The target is a nucleoside triphosphate pyrophosphatase from the Parcubacteria group.

Target sequence: MKIILGSQSENRKHILTEAGYVFDVMVSNIDEKAIRHEDLYELPLRLSKAKAEALLPRIKEPAFLITADQVVVWNGELREKPANAEEARRYLETFSGSEYPAECVNGITVTNTENGKSLTEREMSKVFFSQIPQETIEMFLQSGIGFQKAGGFDANHPILKSFTRIEGTLDSVLGMPLDLVKRLLNEVT

Starting minibinder sequence: MSYFSVFKSFDDEDKRELLYEFYRRYYRNRKGDGDFSEEAYELLKFMMDFFGLDEDDLLAFLERN

Backbone model:
């Protein structure tokens, strides 16, 4: 049965491709900022479901639809995509050498359009940062990479990877927890 | 700000990966896909100069892959 990834994320596409999946991409274009929740750990579940709901009417064939969202929580603070360079710098400077990890919280929704079964589940990994030299922070900011990422970082990027330690899996940190996705695909069959 | 020391500290494979990542992003931006700031372009130019490569070299490489 066809697989549809409801995301433009380069990391998510790469992870699925490396795992041997063949899939199409569809973009939901929902207003993510209009969806809020008091429990920051529930937010990505709600967002992944909202993305699925927006895409389902456009799918005319039997398919597995995979939608995802990730938030980063640091010491109780929600860290979305940085709005500007000052915010992006603050994120990196406060991550640097902190005892608190960046908690990468994924919400994954898998929907089988043939039988209508849909499952949503949370999954989390943690990134601890050693001290990041200021020159390295500034280079990463100038790269522009972090502005497209919740939390303002990419833990596997050549500029930052030597300063990160992951509790969990790299695919989870990058936004596509592969073991969970595989399990949900089986469970909606 | 000087990025020479930071970039030079990467191993050769990471340096090349970074260059090709930036060129792919730049190329997509020229096609109306994604963002690529002036600051990112300055880094791309720096890396191209480091390797002695021009845009034709990178375009040929991108089209081959």
């Amino acid at each position: 049965m066809k697989i549809i990834l409801g995301s433009q994320s380069e990391n998510r596409k790469h992870i699925l491709t490396e795992a041997g999946y063949v899939f199409d991409v569809m973009v939901s274009n929902i207003d993510e900022k209009a969806i809020r929740h008091e429990d920051l750990y529930e937010l990505p579940l709600r967002l992944s479901k909202a993305k699925a709901e927006a895409l389902l009417p456009r799918i005319k064939e039997p398919a597995f639809l995979i939608t995802a969202d990730q938030v980063v929580v640091w010491n109780g603070e929600l860290r979305e995509k940085p709005a500007n360079a000052e915010e992006a710098r603050r994120y990196l400077e406060t991550f640097s050498g902190s005892e608190y990890p960046a908690e990468c919280v994924n919400g994954i929704t898998v929907t089988n359009t043939e039988n209508g079964k849909s499952l949503t589940e949370r999954e989390m990994s943690k990134v601890f940062f050693s001290q990041i030299p200021q020159e390295t922070i500034e280079m990463f900011l100038q790269s522009g990479i972090g502005f497209q990422k919740a939390g303002g970082f990419d833990a596997n990027h050549p500029i930052l990877k030597s300063f990160t330690r992951i509790e969990g899996t790299l695919d989870s940190v990058l936004g596509m927890p592969l073991d969970l996705v595989k399990r949900l695909l089986n469970e909606v069959t | 700000m000087s990025y020479f020391s930071v970039f030079k500290s990467f191993d050769d494979e990471d340096k090349r990966e970074l260059l090709y990542e930036f060129y792919r992003r730049y190329y997509r931006n020229r096609k109306g896909d994604g963002d690529f700031s002036e600051e990112a372009y300055e880094l791309l130019k720096f890396m191209m100069d480091f390797f002695g490569l021009d845009e034709d070299d990178l375009l040929a490489f991108l089209e081959r892959n």

All structures here are computed, and every binding outcome is inferred from them rather than measured.

The first design carries E17I, and its predicted effect on binding is essentially nil. Glu17, in the binder's second helix, rests against the target's Pro158, and isoleucine does the same. A proline ring offers a small nonpolar surface, which the methylenes of glutamate can probably cover about as well as a branched hydrocarbon can. Elsewhere, binder residues Phe22, Arg25 and Ser37 pick up contacts with the target's Gln142, while Tyr3 and Ser5 lose hydrogen bonds and Leu43 leaves the target's Ser143. The starting sequence remains the parent.

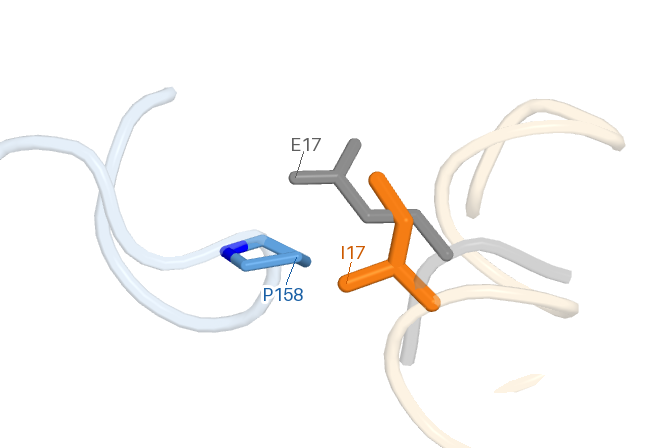
E17I beside the target's Pro158, with the old side chain in gray, the new one in orange and the target in blue. The close-ups each come from a single predicted structure, whose polar contacts are dashed; the text goes by what most predictions agree on, which may be fewer bonds.

Introducing S2A into the binder sharply lowers its predicted affinity for the target. Ser2 sits in the loop at the binder's N-terminus and has no consistent contact with the target, yet the alanine variant cannot be placed reliably, so the contacts don't explain the result. Serine just ahead of a helix often caps it by hydrogen bonding to exposed backbone amides. Alanine might unsettle the start of the first helix by removing such a cap, but that is a guess. Ser2 stays.

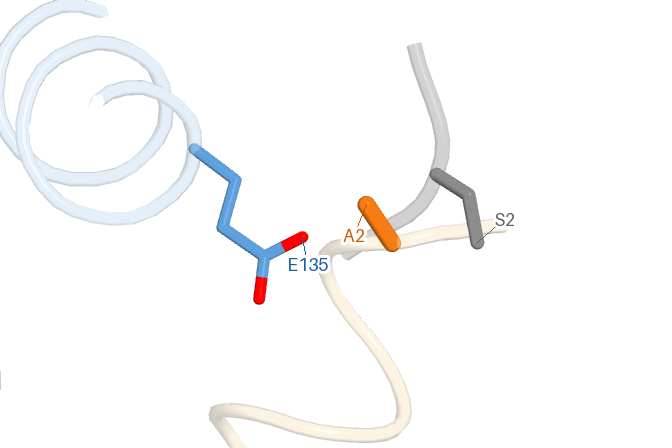
S2A, shown with the target's Glu135.

The next design tries V6H, and modelled binding is greatly diminished by it. In the parent, Val6 projects from the binder's first helix and lies against Glu135 and Met139 on a target helix. With histidine there, no convincing complex emerges and there are no new contacts to read. Valine is compact and nonpolar, a natural partner for methionine, so the larger, polar imidazole plausibly fits this spot poorly. The substitution is dropped.

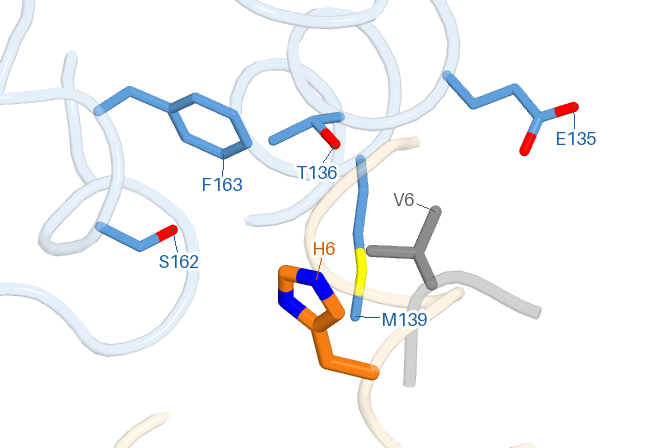
V6H overlaid on the parent's pose, with target residues including Glu135, Thr136 and Met139.

F10M seems to leave predicted affinity intact. Phe10, in the loop between the binder's first two helices, touches the target's Met139 and Ile159. Methionine gives those up and meets Pro158 instead, and the binder's Leu43 loses its contact with Ser143. One nonpolar contact surface is thus traded for another, which suggests that position 10 doesn't need an aromatic ring. The parent is unchanged.

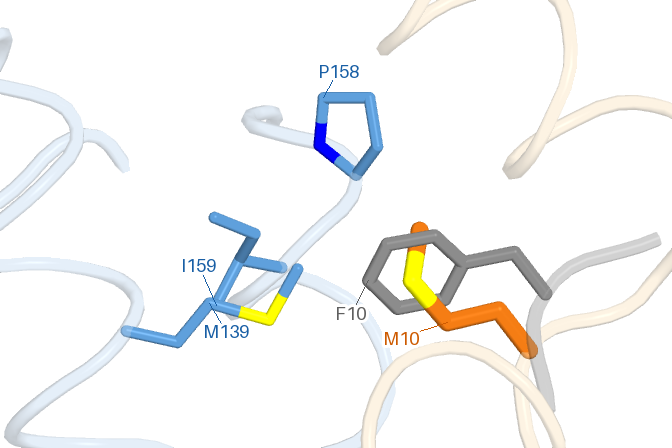
F10M among the target's Met139, Pro158 and Ile159.

When V6W is introduced, the complex with the target is predicted to be much weaker. The valine that sat against the target's Glu135 and Met139 becomes a bulky indole, and the binder's position on the target turns uncertain. Tryptophan is largely hydrophobic, so polarity alone is unlikely to account for both this result and the histidine one. Both replacements are rings bigger than valine, and the simplest inference is that space between the binder and target helices is limited. Val6 is kept.

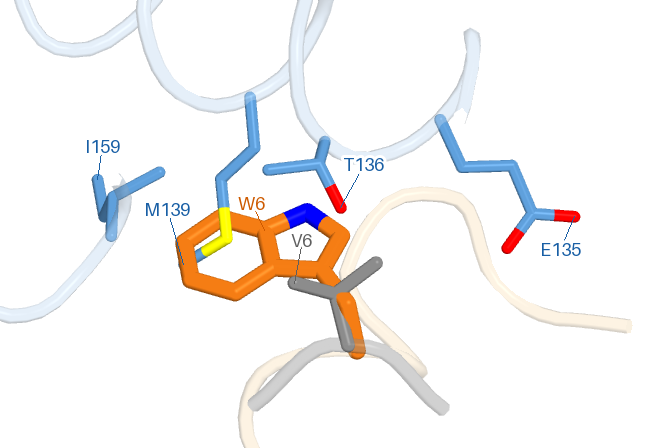
V6W overlaid on the parent's pose, near the target's Glu135, Thr136, Met139 and Ile159.

Against the parent, the L43F variant loses heavily on computed affinity. Leu43 belongs to the binder's third helix and contacts Gln142 and Ser143, at the end of the target helix that carries Met139. The phenylalanine variant has no well-defined binding mode. The side chain is still hydrophobic, so the trouble may be shape, with a flat, rigid ring unable to settle where leucine does. The parent keeps its leucine.

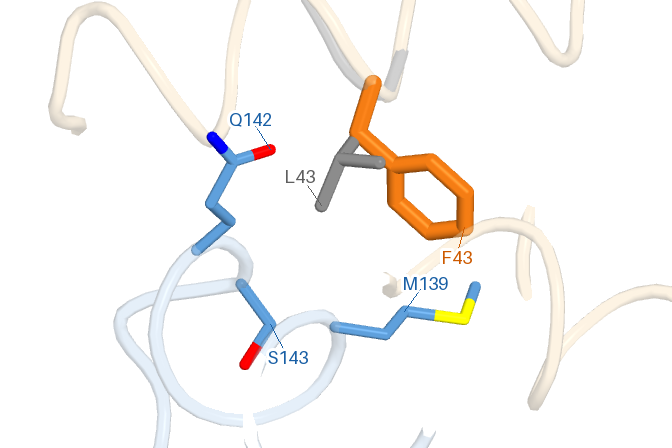
L43F superimposed on the parent's pose, with the target's Met139, Gln142 and Ser143.

For F22Y, the predicted effect on binding is neutral. Phe22, in the binder's second helix, leans on the target's Ser143, whereas tyrosine forms a hydrogen bond with Gln142. The binder's Tyr3 swaps its own hydrogen bond to Gln142 for one to the backbone of Glu138, and the Ser5 bond to Glu135 and the Leu43 contact with Ser143 disappear. A hydroxyl is chemically at home beside a glutamine, but the new bond appears only to offset what is lost. The substitution is not carried forward.

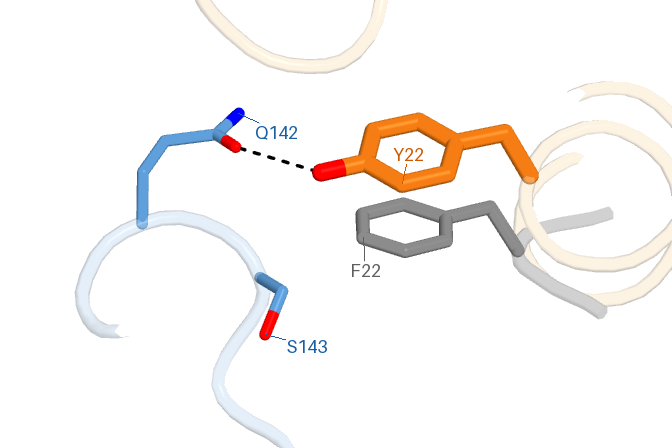
F22Y next to the target's Gln142 and Ser143.

Putting L43Y into the binder lowers its expected affinity by a wide margin. Leucine's neighbors on the target, Gln142 and Ser143, are both polar and could in principle pair with a tyrosine hydroxyl. However, no dependable bound arrangement is found. As with phenylalanine, the ring may be the wrong shape for the position, and adding a hydroxyl brings no rescue. Leu43 stays.

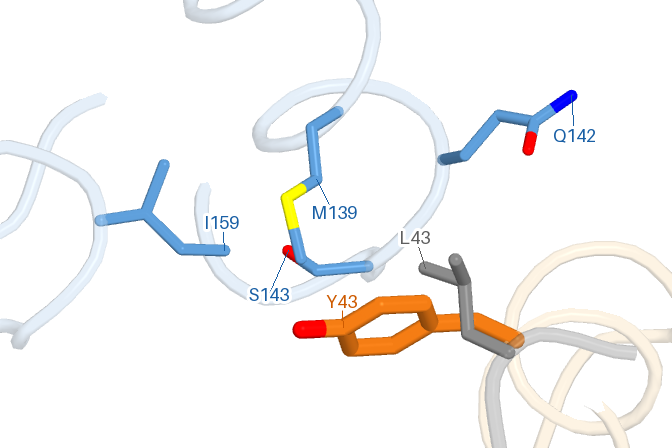
L43Y superimposed on the parent's pose, with the target's Met139, Gln142, Ser143 and Ile159.

Here L43N is examined, and predicted binding is severely diminished by it. Asparagine is close to leucine in outline but polar, and the contacts with the target's Gln142 and Ser143 give way to a complex that cannot be modelled with confidence. Excess bulk can't be the whole story at this position, then. Taken together, the variants suggest a need for both leucine's shape and its hydrophobicity. Since other designs lose its Ser143 contact harmlessly, Leu43 may matter partly for holding the binder's own helices together. The parent stands.

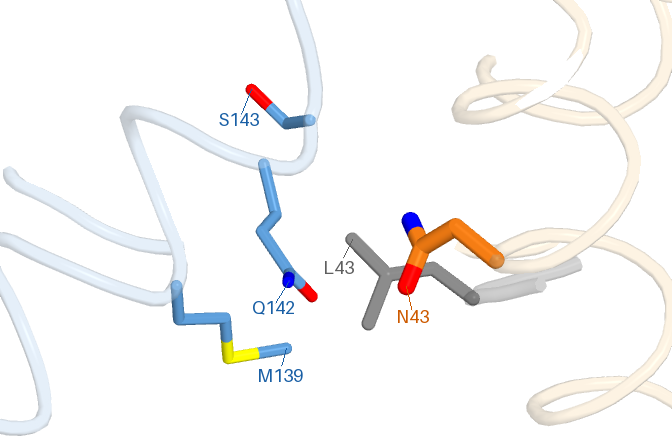
L43N laid over the parent's pose, beside the target's Met139, Gln142 and Ser143.

F10L and E21D, made together, seem to enhance predicted affinity. Like methionine before it, leucine at binder position 10 leaves the target's Met139 and Ile159 for Pro158. In the second helix, Asp21 keeps the hydrogen bond that Glu21 made to the target's His157 and also rests against Ile145. The binder shifts on the target as well: Phe22 reaches Gln142 and Arg25 lies along Ser143 and Gly144, while Tyr3 lets go of Gln142 and Ser5 loses its bond to Glu135.

Aspartate offers the same carboxylate on a shorter side chain, which could let the second helix sit closer while still reaching the histidine. Neither substitution is tested alone, though, so the credit belongs to the pair. This design becomes the parent.

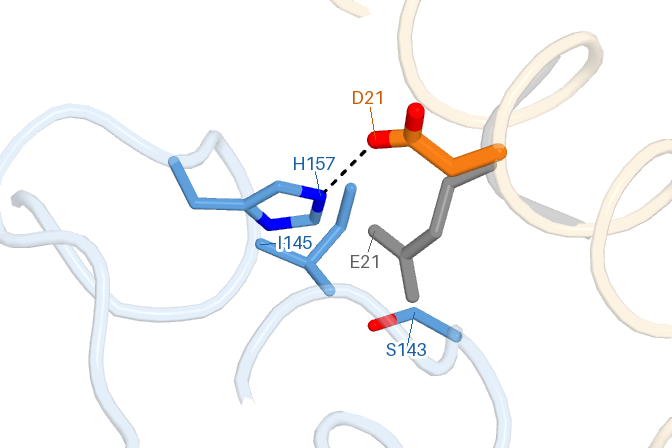
E21D with the target's Ser143, Ile145 and His157, the previous binder being laid onto the new pose.

When L18V is added, the modelled complex is tighter. In the current parent, Leu18 of the binder's second helix touches the target's Met139 and Ile159. Valine holds on to Ile159 and exchanges Met139 for Pro158, and in the first helix Tyr3 comes to lie against Glu138 and Gln142. The smaller side chain still suits this nonpolar patch, and trimming it may allow the rest of the binder to seat more snugly. L18V is carried forward with F10L and E21D.

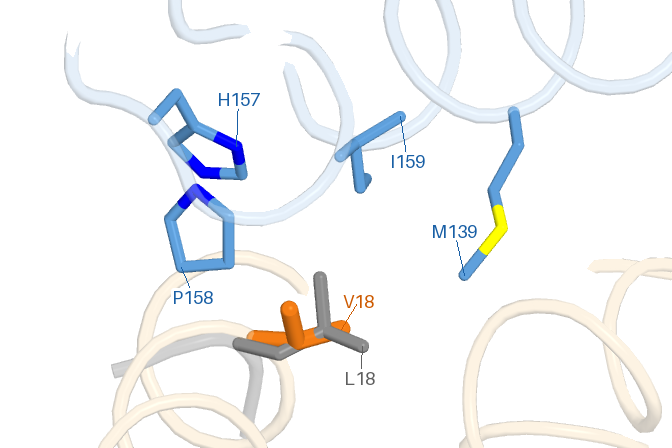
L18V amid the target's Met139, His157, Pro158 and Ile159.

Against this parent, the R25F variant wins on predicted affinity. Arg25, farther along the binder's second helix, lies over the target's Ser143 and Gly144, with no salt bridge to make use of its charge. Phenylalanine keeps those contacts and extends to Gln142 and Phe147. Glycine leaves the backbone exposed for a flat ring to rest on, and Phe147 supplies an aromatic partner, which together probably explain the gain. R25F joins the parent.

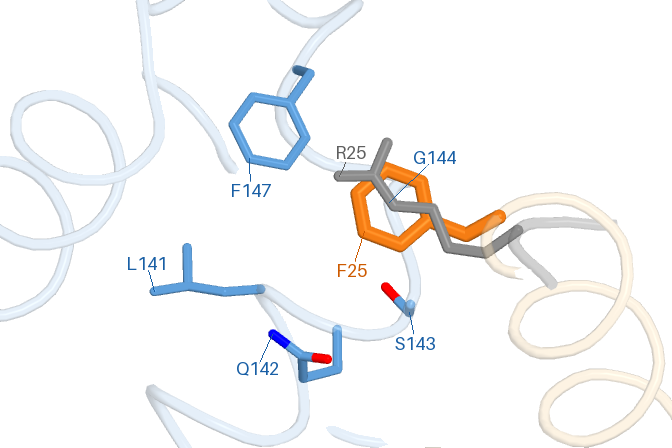
R25F with the target's Leu141, Gln142, Ser143, Gly144 and Phe147.

The computed effect of S37D on binding is negligible. Ser37, in the loop leading into the binder's third helix, hydrogen bonds to the target's Gln142 through both its backbone and its side chain. Aspartate preserves the backbone bond, but its side chain only rests against the glutamine. The hydroxyl's bond therefore looks dispensable, or at least replaceable by simple contact. The parent keeps serine.

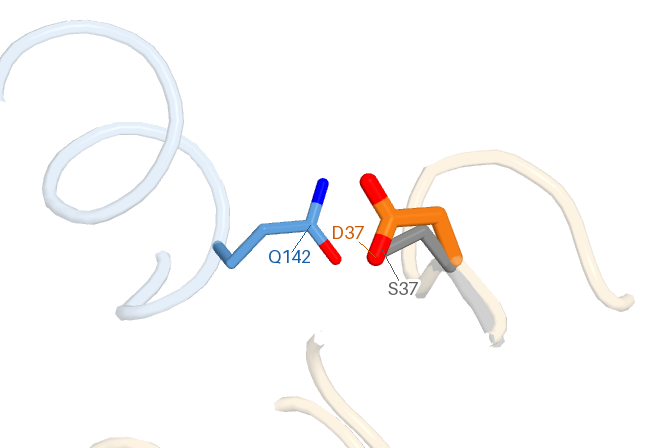
S37D beside the target's Gln142.

Introducing D14E leaves the binder's predicted affinity about where it was. Asp14, early in the binder's second helix, touches the target's Pro158 and forms a salt bridge with Lys161, and glutamate reproduces both interactions. Lysine is long and flexible, so it can presumably meet a carboxylate at either reach. Asp14 is retained.

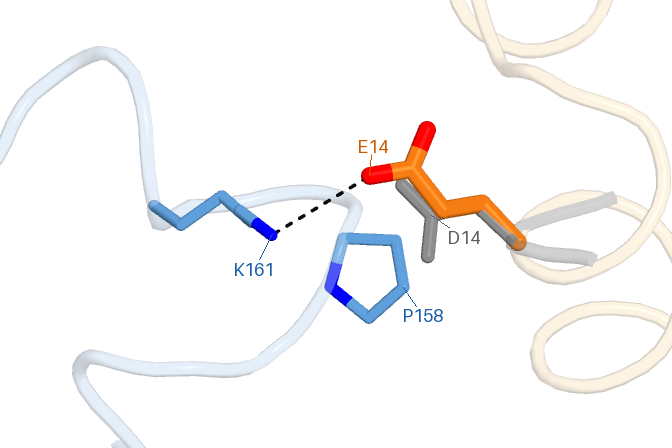
D14E with the target's Pro158 and Lys161.

With S37N, modelled binding is essentially unaffected. Asparagine behaves as aspartate does, keeping the backbone hydrogen bond to the target's Gln142 and replacing serine's side-chain bond with plain contact. A hydroxyl, a carboxylate and an amide all fare alike here, which suggests that the backbone does the useful work at binder position 37. The parent is again unchanged.

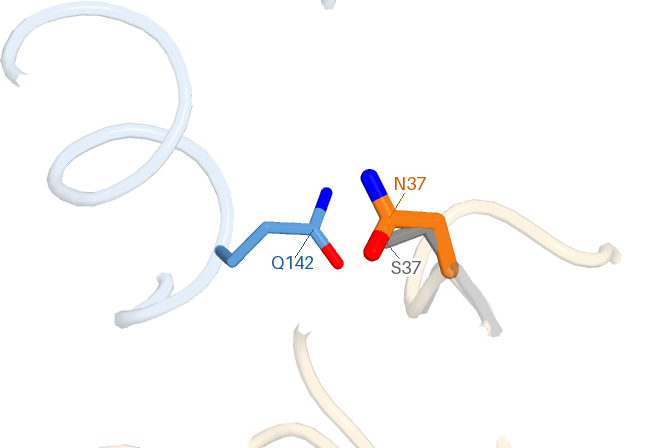
S37N beside the target's Gln142.

The best design overall carries F10L, L18V, E21D and R25F. It is predicted to bind far better than the starting design, with a confidently modelled interface.

Final sequence: MSYFSVFKSLDDEDKREVLYDFYRFYYRNRKGDGDFSEEAYELLKFMMDFFGLDEDDLLAFLERN

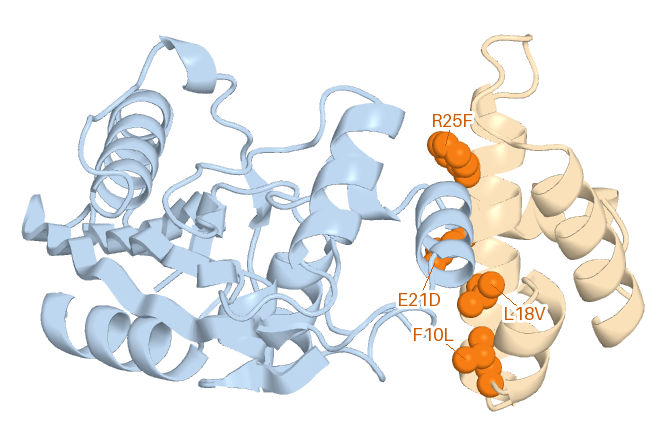
The final complex, with the target in pale blue, the binder in pale orange and the side chains that differ from the start as orange spheres.

The predictions favor a binder that covers the target's helical stretch from Glu135 to Phe147 together with the loop from His157 to Lys161. Around Met139, Pro158 and Ile159 they favor modest aliphatic side chains: valine at binder positions 6 and 18, and leucine at 10. The target's polar loop residues are met by acids, with either aspartate or glutamate at 14 for Lys161 and aspartate at 21 for His157, the latter supported only in combination with Leu10. Position 25 does better with phenylalanine than arginine, spanning Gln142 to Gly144 and reaching Phe147.

The target's Gln142 is a hub, surrounded by the binder's Tyr3, Phe22, Phe25 and Ala40 and hydrogen bonded to the backbone at 35 and 37. Positions 17, 22 and 37 tolerate the replacements tried, with no predicted gain. What the predictions argue against is a large ring at position 6, an aromatic residue or asparagine in place of Leu43, and alanine in place of Ser2.